# Substitutions in a minibinder against a Nocardioides EF-hand protein

The target is an EF-hand domain-containing protein from Nocardioides.

Target sequence: MKRVLSAAALVLAGATLTACGGAPTDASESDFCDAMTSAGQSIVEQGEKDGDEKVDFGDAIDELESTGTPEGISDDAREGFESVLDAMKELDGKTVDEVNDESDDLDGDDEFGDYYLETCSGA

Starting binder sequence: GIIERLEEIIEAMRRIFPGGEIFARYFIRRFRFFAKLLEDAEDDEEKREKIKRFLREFLQQLLFFLRRKHRAEPSEEIRELIEEVRELLRQ

This is the structural model for those sequences.
Amino acid sequence: MKRVLSAAALVLAGATLTACGGAPTDASESDFCDAMTSAGQSIVEQGEKDGDEKVDFGDAIDELESTGTPEGISDDAREGFESVLDAMKELDGKTVDEVNDESDDLDGDDEFGDYYLETCSGA
Amino acid sequence: GIIERLEEIIEAMRRIFPGGEIFARYFIRRFRFFAKLLEDAEDDEEKREKIKRFLREFLQQLLFFLRRKHRAEPSEEIRELIEEVRELLRQ
């Protein structure tokens, strides 16, 4: 029974940390593009908060982690995607002013950004 | 050209919004990338239309945030930016 198996829970906890390298690698392009649009909107809306308010990147992080990237992504672009996720996790819960000062950490690898924009524009 | 106009608009948004760096990085990267794609696709009208359609989505998103800010804190600067974005959307 799932609720009572402590050994299974420990294995699942270990597997859920960073075991799979984070998000899936078999997303459809449609799901990936939808997730990027939704996550991007959620992120940019944080910029309307007052400087002493805390950003909430949780929904964006969850959506990108649950969706992942398509199989055709290059290794370098995938690493950029994972770096962006890591940066969002680092910044989540900081104030808008702190994120402004540390926004360079949100700069993903140019290769991931280029991959996203090319893939989702249909170009 | 168009890139310089877009960058001036985004630099103004950097000042207008408390999270100005969040806005600037989101929009500037997208607009610079699309300008490059349009230059590289000058011979392919179908590809150019796909790129322009995606670019217009971000311009509409930009307009949405400017209008919301203007409703909350009316200003002549924001009104002028709204009109500049609307002119770009008509092109």

Nothing here was measured: the structures and the effects on binding all come from prediction.

## Variant 1: I51L

With I51L in helix 3, the design is expected to be a weaker binder than the start. Ile51 grazes target Ala123, and the leucine grazes target Ser121 instead. The larger change is at binder Arg29, which loses its hydrogen bond to the target's Asp110 backbone and its salt bridge to Asp114. Binder Lys36 picks up Asp114, apparently without making up the difference.

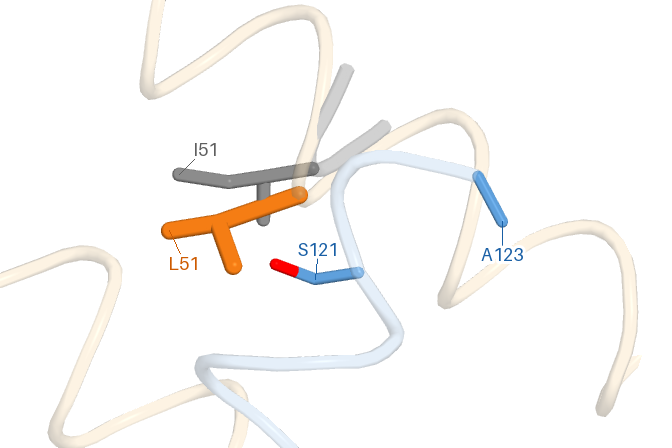
I51L near target Ser121 and Ala123, with the old side chain gray, the new one orange and target residues blue. Dashes in these pictures mark polar contacts in a single prediction; some don't hold up in repeat predictions, and the text doesn't count them.

## Variant 2: G19Q, R68G

G19Q and R68G together are expected to give a much weaker binder. Gly19, in a binder loop, makes a backbone hydrogen bond with target Gly47, and Arg68 in helix 3 forms a salt bridge with target Glu48. The variant cannot be placed reliably. Glutamine may crowd the close backbone approach, while glycine removes a charge and tends to destabilize helices.

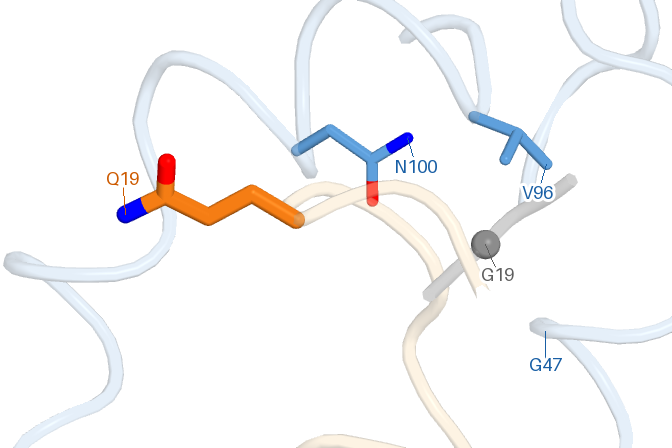
G19Q laid onto the earlier design's pose, with target Gly47, Val96 and Asn100.

## Variant 3: F17H, F54V, F58I

Combining F17H, F54V and F58I makes for a far weaker predicted binder. In the start, loop residue Phe17 rests against target Glu48, while in helix 3 Phe54 covers target Cys120 and Ser121 and Phe58 brushes target Tyr116. No dependable complex emerges. Losing so much hydrophobic surface could hurt either the interface or the binder's fold.

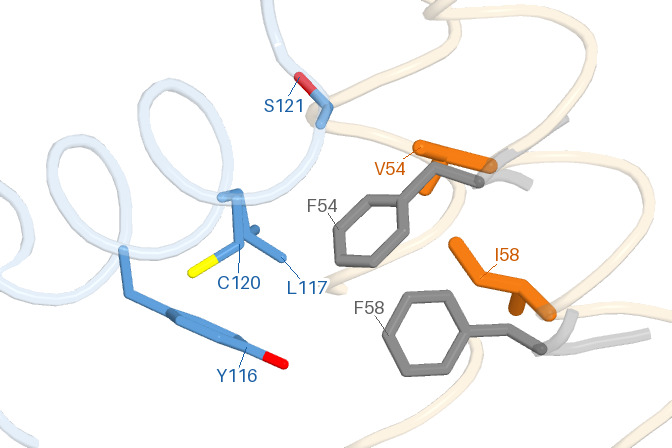
F54V and F58I laid onto the earlier design's pose, with target Tyr116, Leu117, Cys120 and Ser121.

## Variant 4: F23L, R29S, I51V

This variant carries F23L, R29S and I51V and is expected to be a much weaker binder. In helix 2, Phe23 lies against target Val44, Gly47 and Glu48, and Arg29 pairs with target Asp110 and Asp114; Ile51 is peripheral. The new binding mode is uncertain. Serine cannot replace those salt bridges, which makes R29S a suspect, though it is never tested alone.

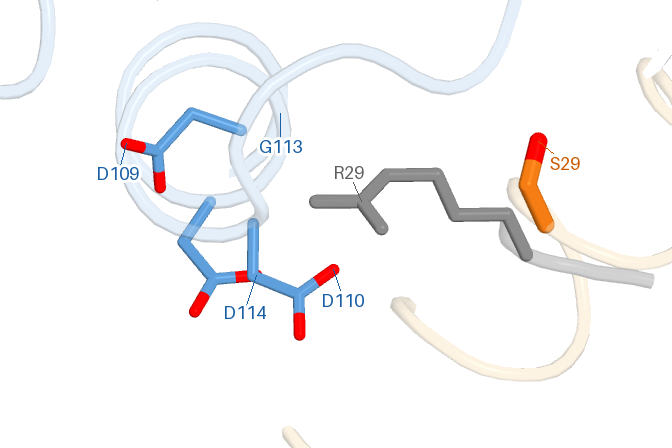
R29S laid onto the earlier design's pose, with target Asp109, Asp110, Gly113 and Asp114.

## Variant 5: E39R, Q61N

With E39R and Q61N, the design is expected to be a stronger binder, and it becomes the current lead. Position 39 in helix 2 has no consistent target contact before or after, and shortening Gln61 in helix 3 gives up a hydrogen bond to target Gln41.

The binder also shifts. Its Phe17 and Pro18 leave target residues 48 to 50, while its Ile22 gains contact with target Leu106 and a backbone hydrogen bond to Asn100. The new seating may explain the gain, as may added positive charge against an acidic target.

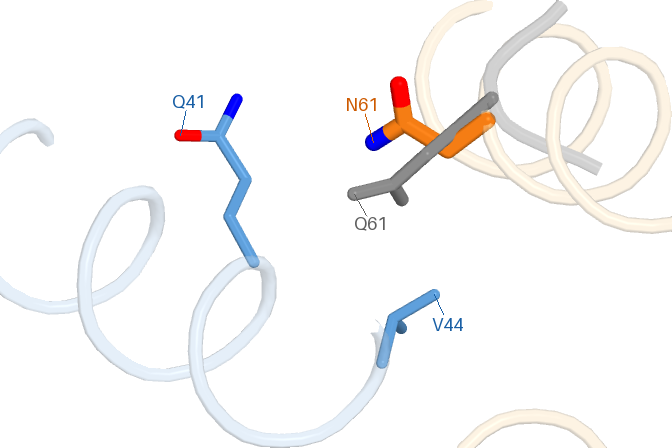
Q61N with target Gln41 and Val44.

## Variant 6: R25H

R25H alone is expected to produce a far weaker binder than the current lead. Arg25 in helix 2 hydrogen-bonds to the backbone of target Glu102, in an acidic loop. With histidine, the complex is no longer predicted with confidence. A shorter, mostly neutral side chain probably suits this loop poorly.

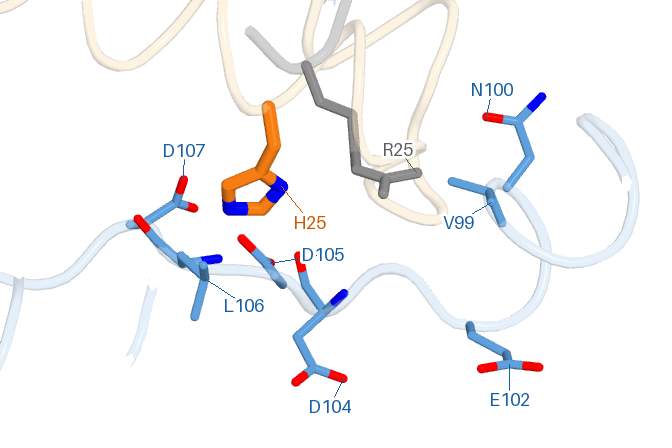
R25H with target Val99, Asn100, Glu102 and Asp104 through Asp107.

## Variant 7: I22F, Y26F, R68H

A much weaker binder is expected from I22F, Y26F and R68H. In helix 2, Phe22 keeps target Val99 but loses Leu106. Tyr26 lies across target Gly40, Ile43 and Val44, whereas Phe26 only skims Val44. His68 trades the salt bridge with target Glu48 for a hydrogen bond to its backbone. Both packing and charge pairing suffer, and their shares cannot be separated.

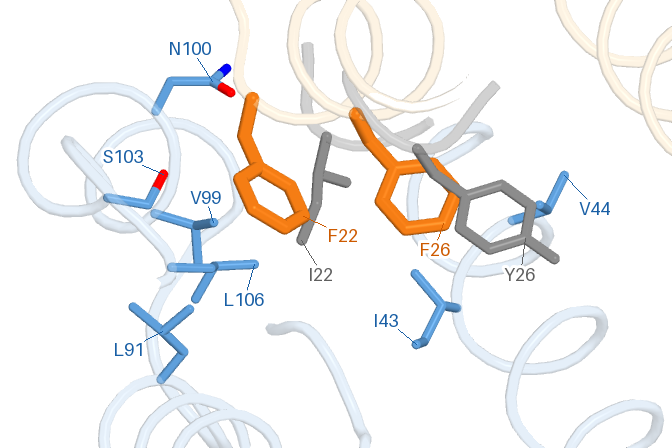
I22F and Y26F with target residues including Ile43, Val44, Val99 and Leu106.

## Variant 8: F23V, F33L, K47R

F23V, F33L and K47R yield what is expected to be a stronger binder, and all three pass into the current lead. In helix 2, Val23 meets target Val44 where the phenylalanine met Gly47, and Leu33 keeps target Asp110 and Gly113 but lets go of Leu117. Arg47 in helix 3 stays against target Ala123 and adds a salt bridge to Glu118. That ion pair is an attractive explanation, although the smaller side chains may also fit better.

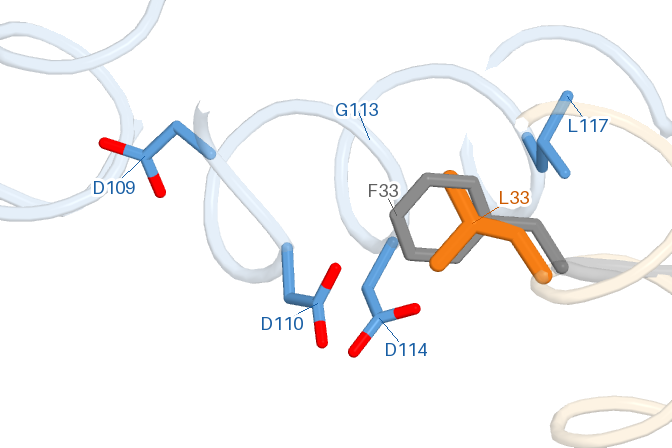
F33L with target Asp109, Asp110, Gly113, Asp114 and Leu117.

## Variant 9: R25H, R47E

Pairing R25H with R47E is expected to make a far weaker binder. Arg25 touches the target's acidic loop only lightly in the current lead, and His25 makes a hydrogen bond to Asp104 there. Glu47 loses the target's Glu118 and Ala123 and just reaches Ser121. Charge reversal near Glu118 is plausibly costly, but R25H was already damaging alone.

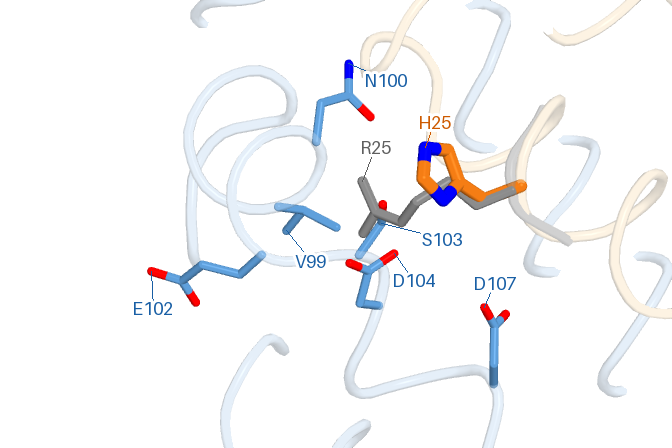
R25H with target Val99, Asn100, Glu102, Ser103, Asp104 and Asp107.

## Variant 10: I51L

On the current lead, I51L is expected to give a stronger binder, and it is kept. Both side chains sit against target Ala123, but binder Phe58 now gains contact with target Leu117. The same substitution was unfavorable in the starting design, so its value seems to depend on how helix 3 is already seated.

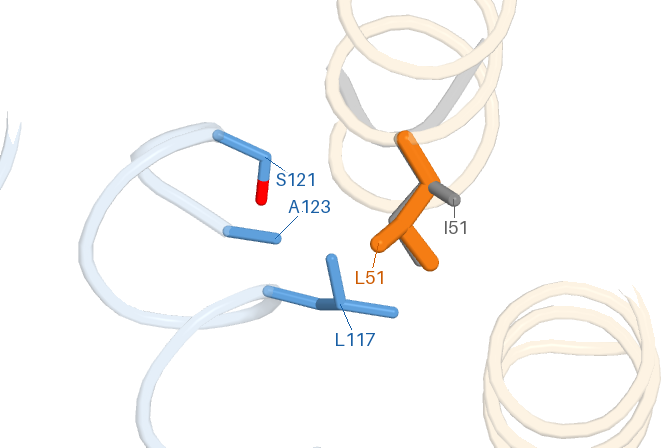
I51L with target Leu117, Ser121 and Ala123.

## Variant 11: E21K, K50Q

The design with E21K and K50Q is expected to be a weaker binder. Loop position 21 touches target Asn100 either way. Lys50 in helix 3 contacts target Gly122 and Ala123 and hydrogen-bonds to the Gly122 backbone, while glutamine merely brushes Ser121. Binder Arg47 and Leu51 also lose Ala123, suggesting a looser hold on the end of the target chain.

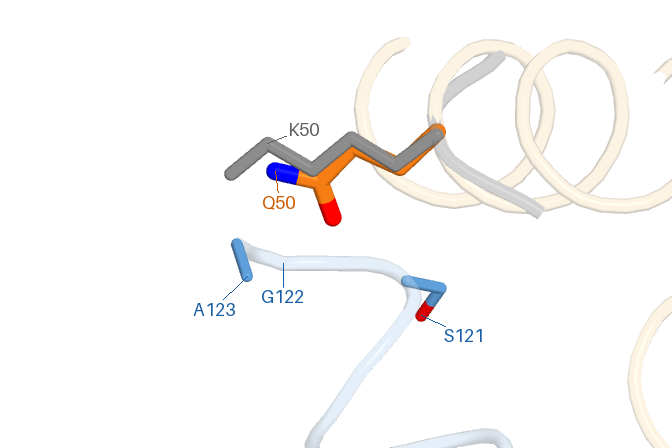
K50Q with target Ser121, Gly122 and Ala123.

## Variant 12: F54L

A weaker binder is expected from F54L. Phe54 spans target Tyr116, Leu117, Cys120 and Ser121, and leucine retains all but Tyr116. Farther off, binder Tyr26 loses target Gly40 and Val44. The broad aromatic ring probably fills this patch better and helps set the binder's position.

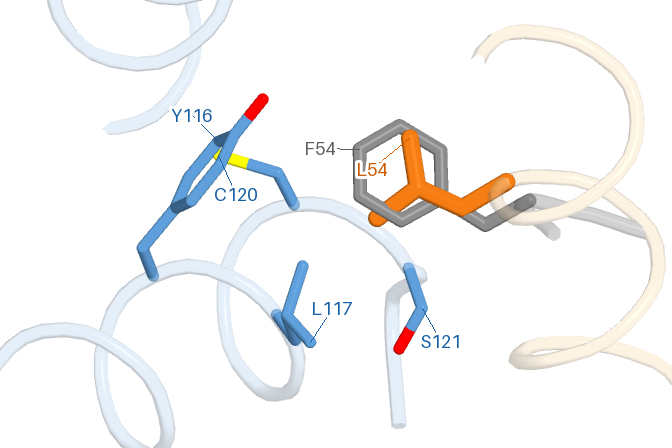
F54L with target Tyr116, Leu117, Cys120 and Ser121.

## Variant 13: G20Y, L51G, F54I

G20Y, L51G and F54I are expected to leave a much weaker binder. Loop residue Gly20 lies just within reach of target Asn100, Leu51 meets target Ala123, and Phe54 covers the patch around target Leu117. The variant's placement is unreliable. Removing the ring fits the previous result, but glycine in helix 3 or a bulky loop residue could contribute too.

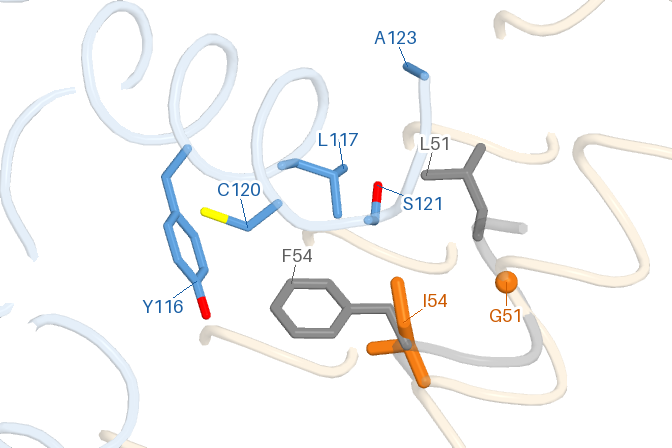
F54I and L51G with target Tyr116, Leu117, Cys120, Ser121 and Ala123.

## Variant 14: G20H

G20H leaves predicted binding essentially unchanged, and the current lead stays. Histidine, like glycine, makes only glancing contact with target Asn100, though binder Glu21 loses its contact with that residue. The position seems to have room for a side chain but little use for this one.

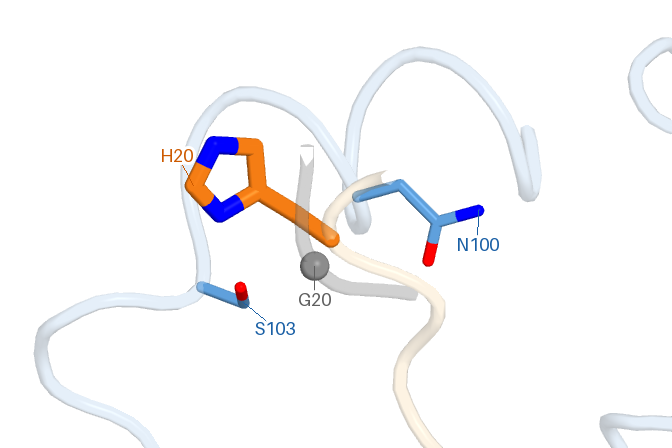
G20H with target Asn100 and Ser103.

## Variant 15: K50D

With K50D alone, the design is expected to be a far weaker binder. Aspartate gives up the lysine's contacts with target Gly122 and Ala123, including the backbone hydrogen bond, and only grazes Ser121. At the other end of the interface, binder Ile22 loses its hydrogen bond to target Asn100. Aspartate is short, cannot donate a side-chain hydrogen bond and is probably repelled by the acidic target.

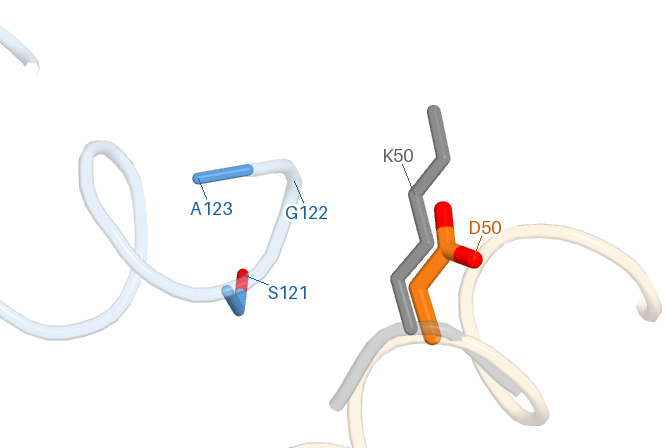
K50D with target Ser121, Gly122 and Ala123.

## Variant 16: L33F, F64Y

L33F with F64Y is expected to give a weaker binder. Phe33 touches the same target residues as leucine, Asp110 and Gly113. Tyr64 in helix 3 turns a marginal contact with target Glu48 into a hydrogen bond. These contacts do not explain the decline.

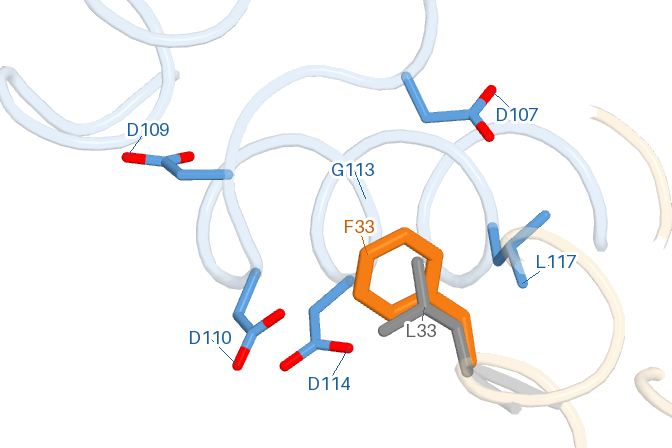
L33F with target residues including Asp110, Gly113, Asp114 and Leu117.

## Variant 17: F27Y, L33T

F27Y and L33T, both in helix 2, are expected to make a stronger binder, and both join the current lead. Tyr27 keeps the phenylalanine's contact with target Val44, while Thr33 meets target Leu117 in place of Asp110 and Gly113. Binder Ile22, Val23 and Phe65 gain target Ile43, Gly47 and Glu48, respectively. A smaller residue at 33 may let the helix settle closer, though neither substitution is tested separately.

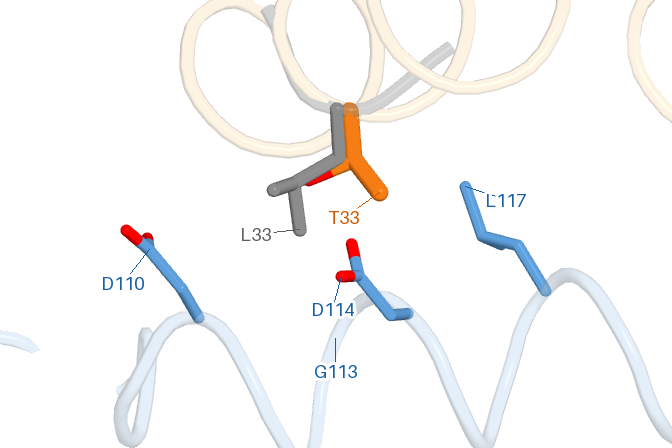
L33T with target Asp110, Gly113, Asp114 and Leu117.

## Variant 18: F54L

In this background, F54L is expected to produce a much weaker binder. Leucine again misses target Tyr116. Binder Arg30 loses that residue too, and binder Ile22 loses target Leu106 and its hydrogen bond to Asn100. As before, the ring appears to support contacts well beyond its own.

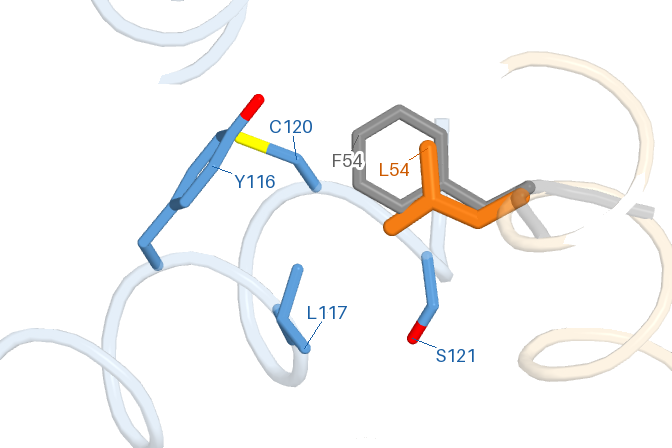
F54L with target Tyr116, Leu117, Cys120 and Ser121.

## Variant 19: E21Q, F34L

With E21Q and F34L, a weaker binder is expected. Leu34 in helix 2 preserves contact with target Leu117. Gln21 gains a backbone hydrogen bond to target Asn100, but binder Ile22 loses its own, along with target Leu106. Binder Phe17 and Pro18 return to target residues 48 to 50, suggesting a slide back toward the starting arrangement.

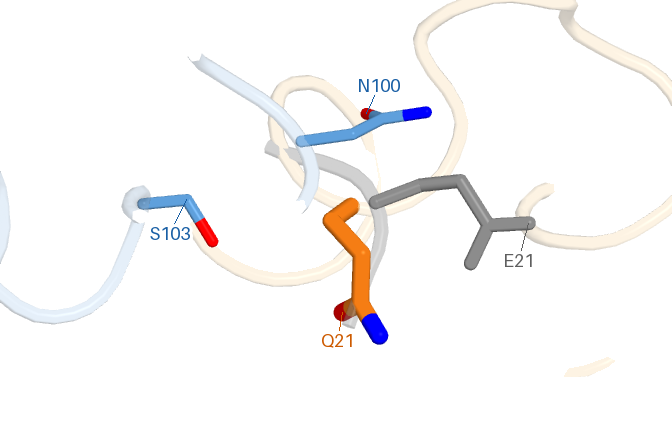
E21Q with target Asn100 and Ser103.

## The final design

Variant 17 is the best overall and is expected to be a far stronger binder than the start, with a confidently predicted interface. It carries F23V, F27Y, F33T, E39R, K47R, I51L and Q61N.

Final binder sequence: GIIERLEEIIEAMRRIFPGGEIVARYYIRRFRTFAKLLRDAEDDEERREKLKRFLREFLQNLLFFLRRKHRAEPSEEIRELIEEVRELLRQ

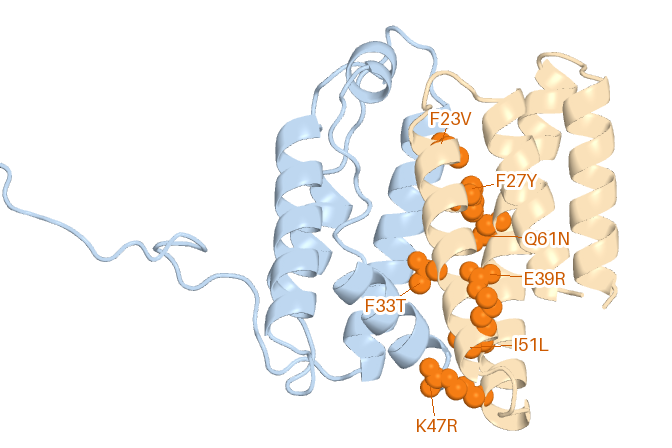
The final complex, with the target pale blue, the binder pale orange and side chains that differ from the start as orange spheres.

## What this target wants from a binder

The predictions favor hydrophobic coverage of two regions. Binder Ile22, Val23, Tyr26 and Tyr27 cover the surface formed by target Gly40, Ile43, Val44, Gly47, Val99 and Leu106, with the Ile22 backbone bonded to target Asn100. Binder Phe34, Leu37, Phe54 and Phe58 gather around target Leu117. The case for an aromatic ring is clearest at 54, which also reaches target Tyr116. Smaller residues at 23 and 33 accompany gains, though always alongside other substitutions, and leucine at 51 helps only in the later background.

Around these patches, long, positively charged side chains are favored. Binder Arg29, Lys36, Arg47 and Arg68 pair with target Asp110, Asp114, Glu118 and Glu48, respectively, and binder Lys50 holds the target's Gly122 backbone. Arg25 is worth keeping despite having no steady contact in the final model.

The predictions argue against shrinking Phe54, placing histidine at 25, or putting an acid at 50 and probably at 47. They also caution against judging a substitution by one new hydrogen bond, since several variants gain one and still fare worse.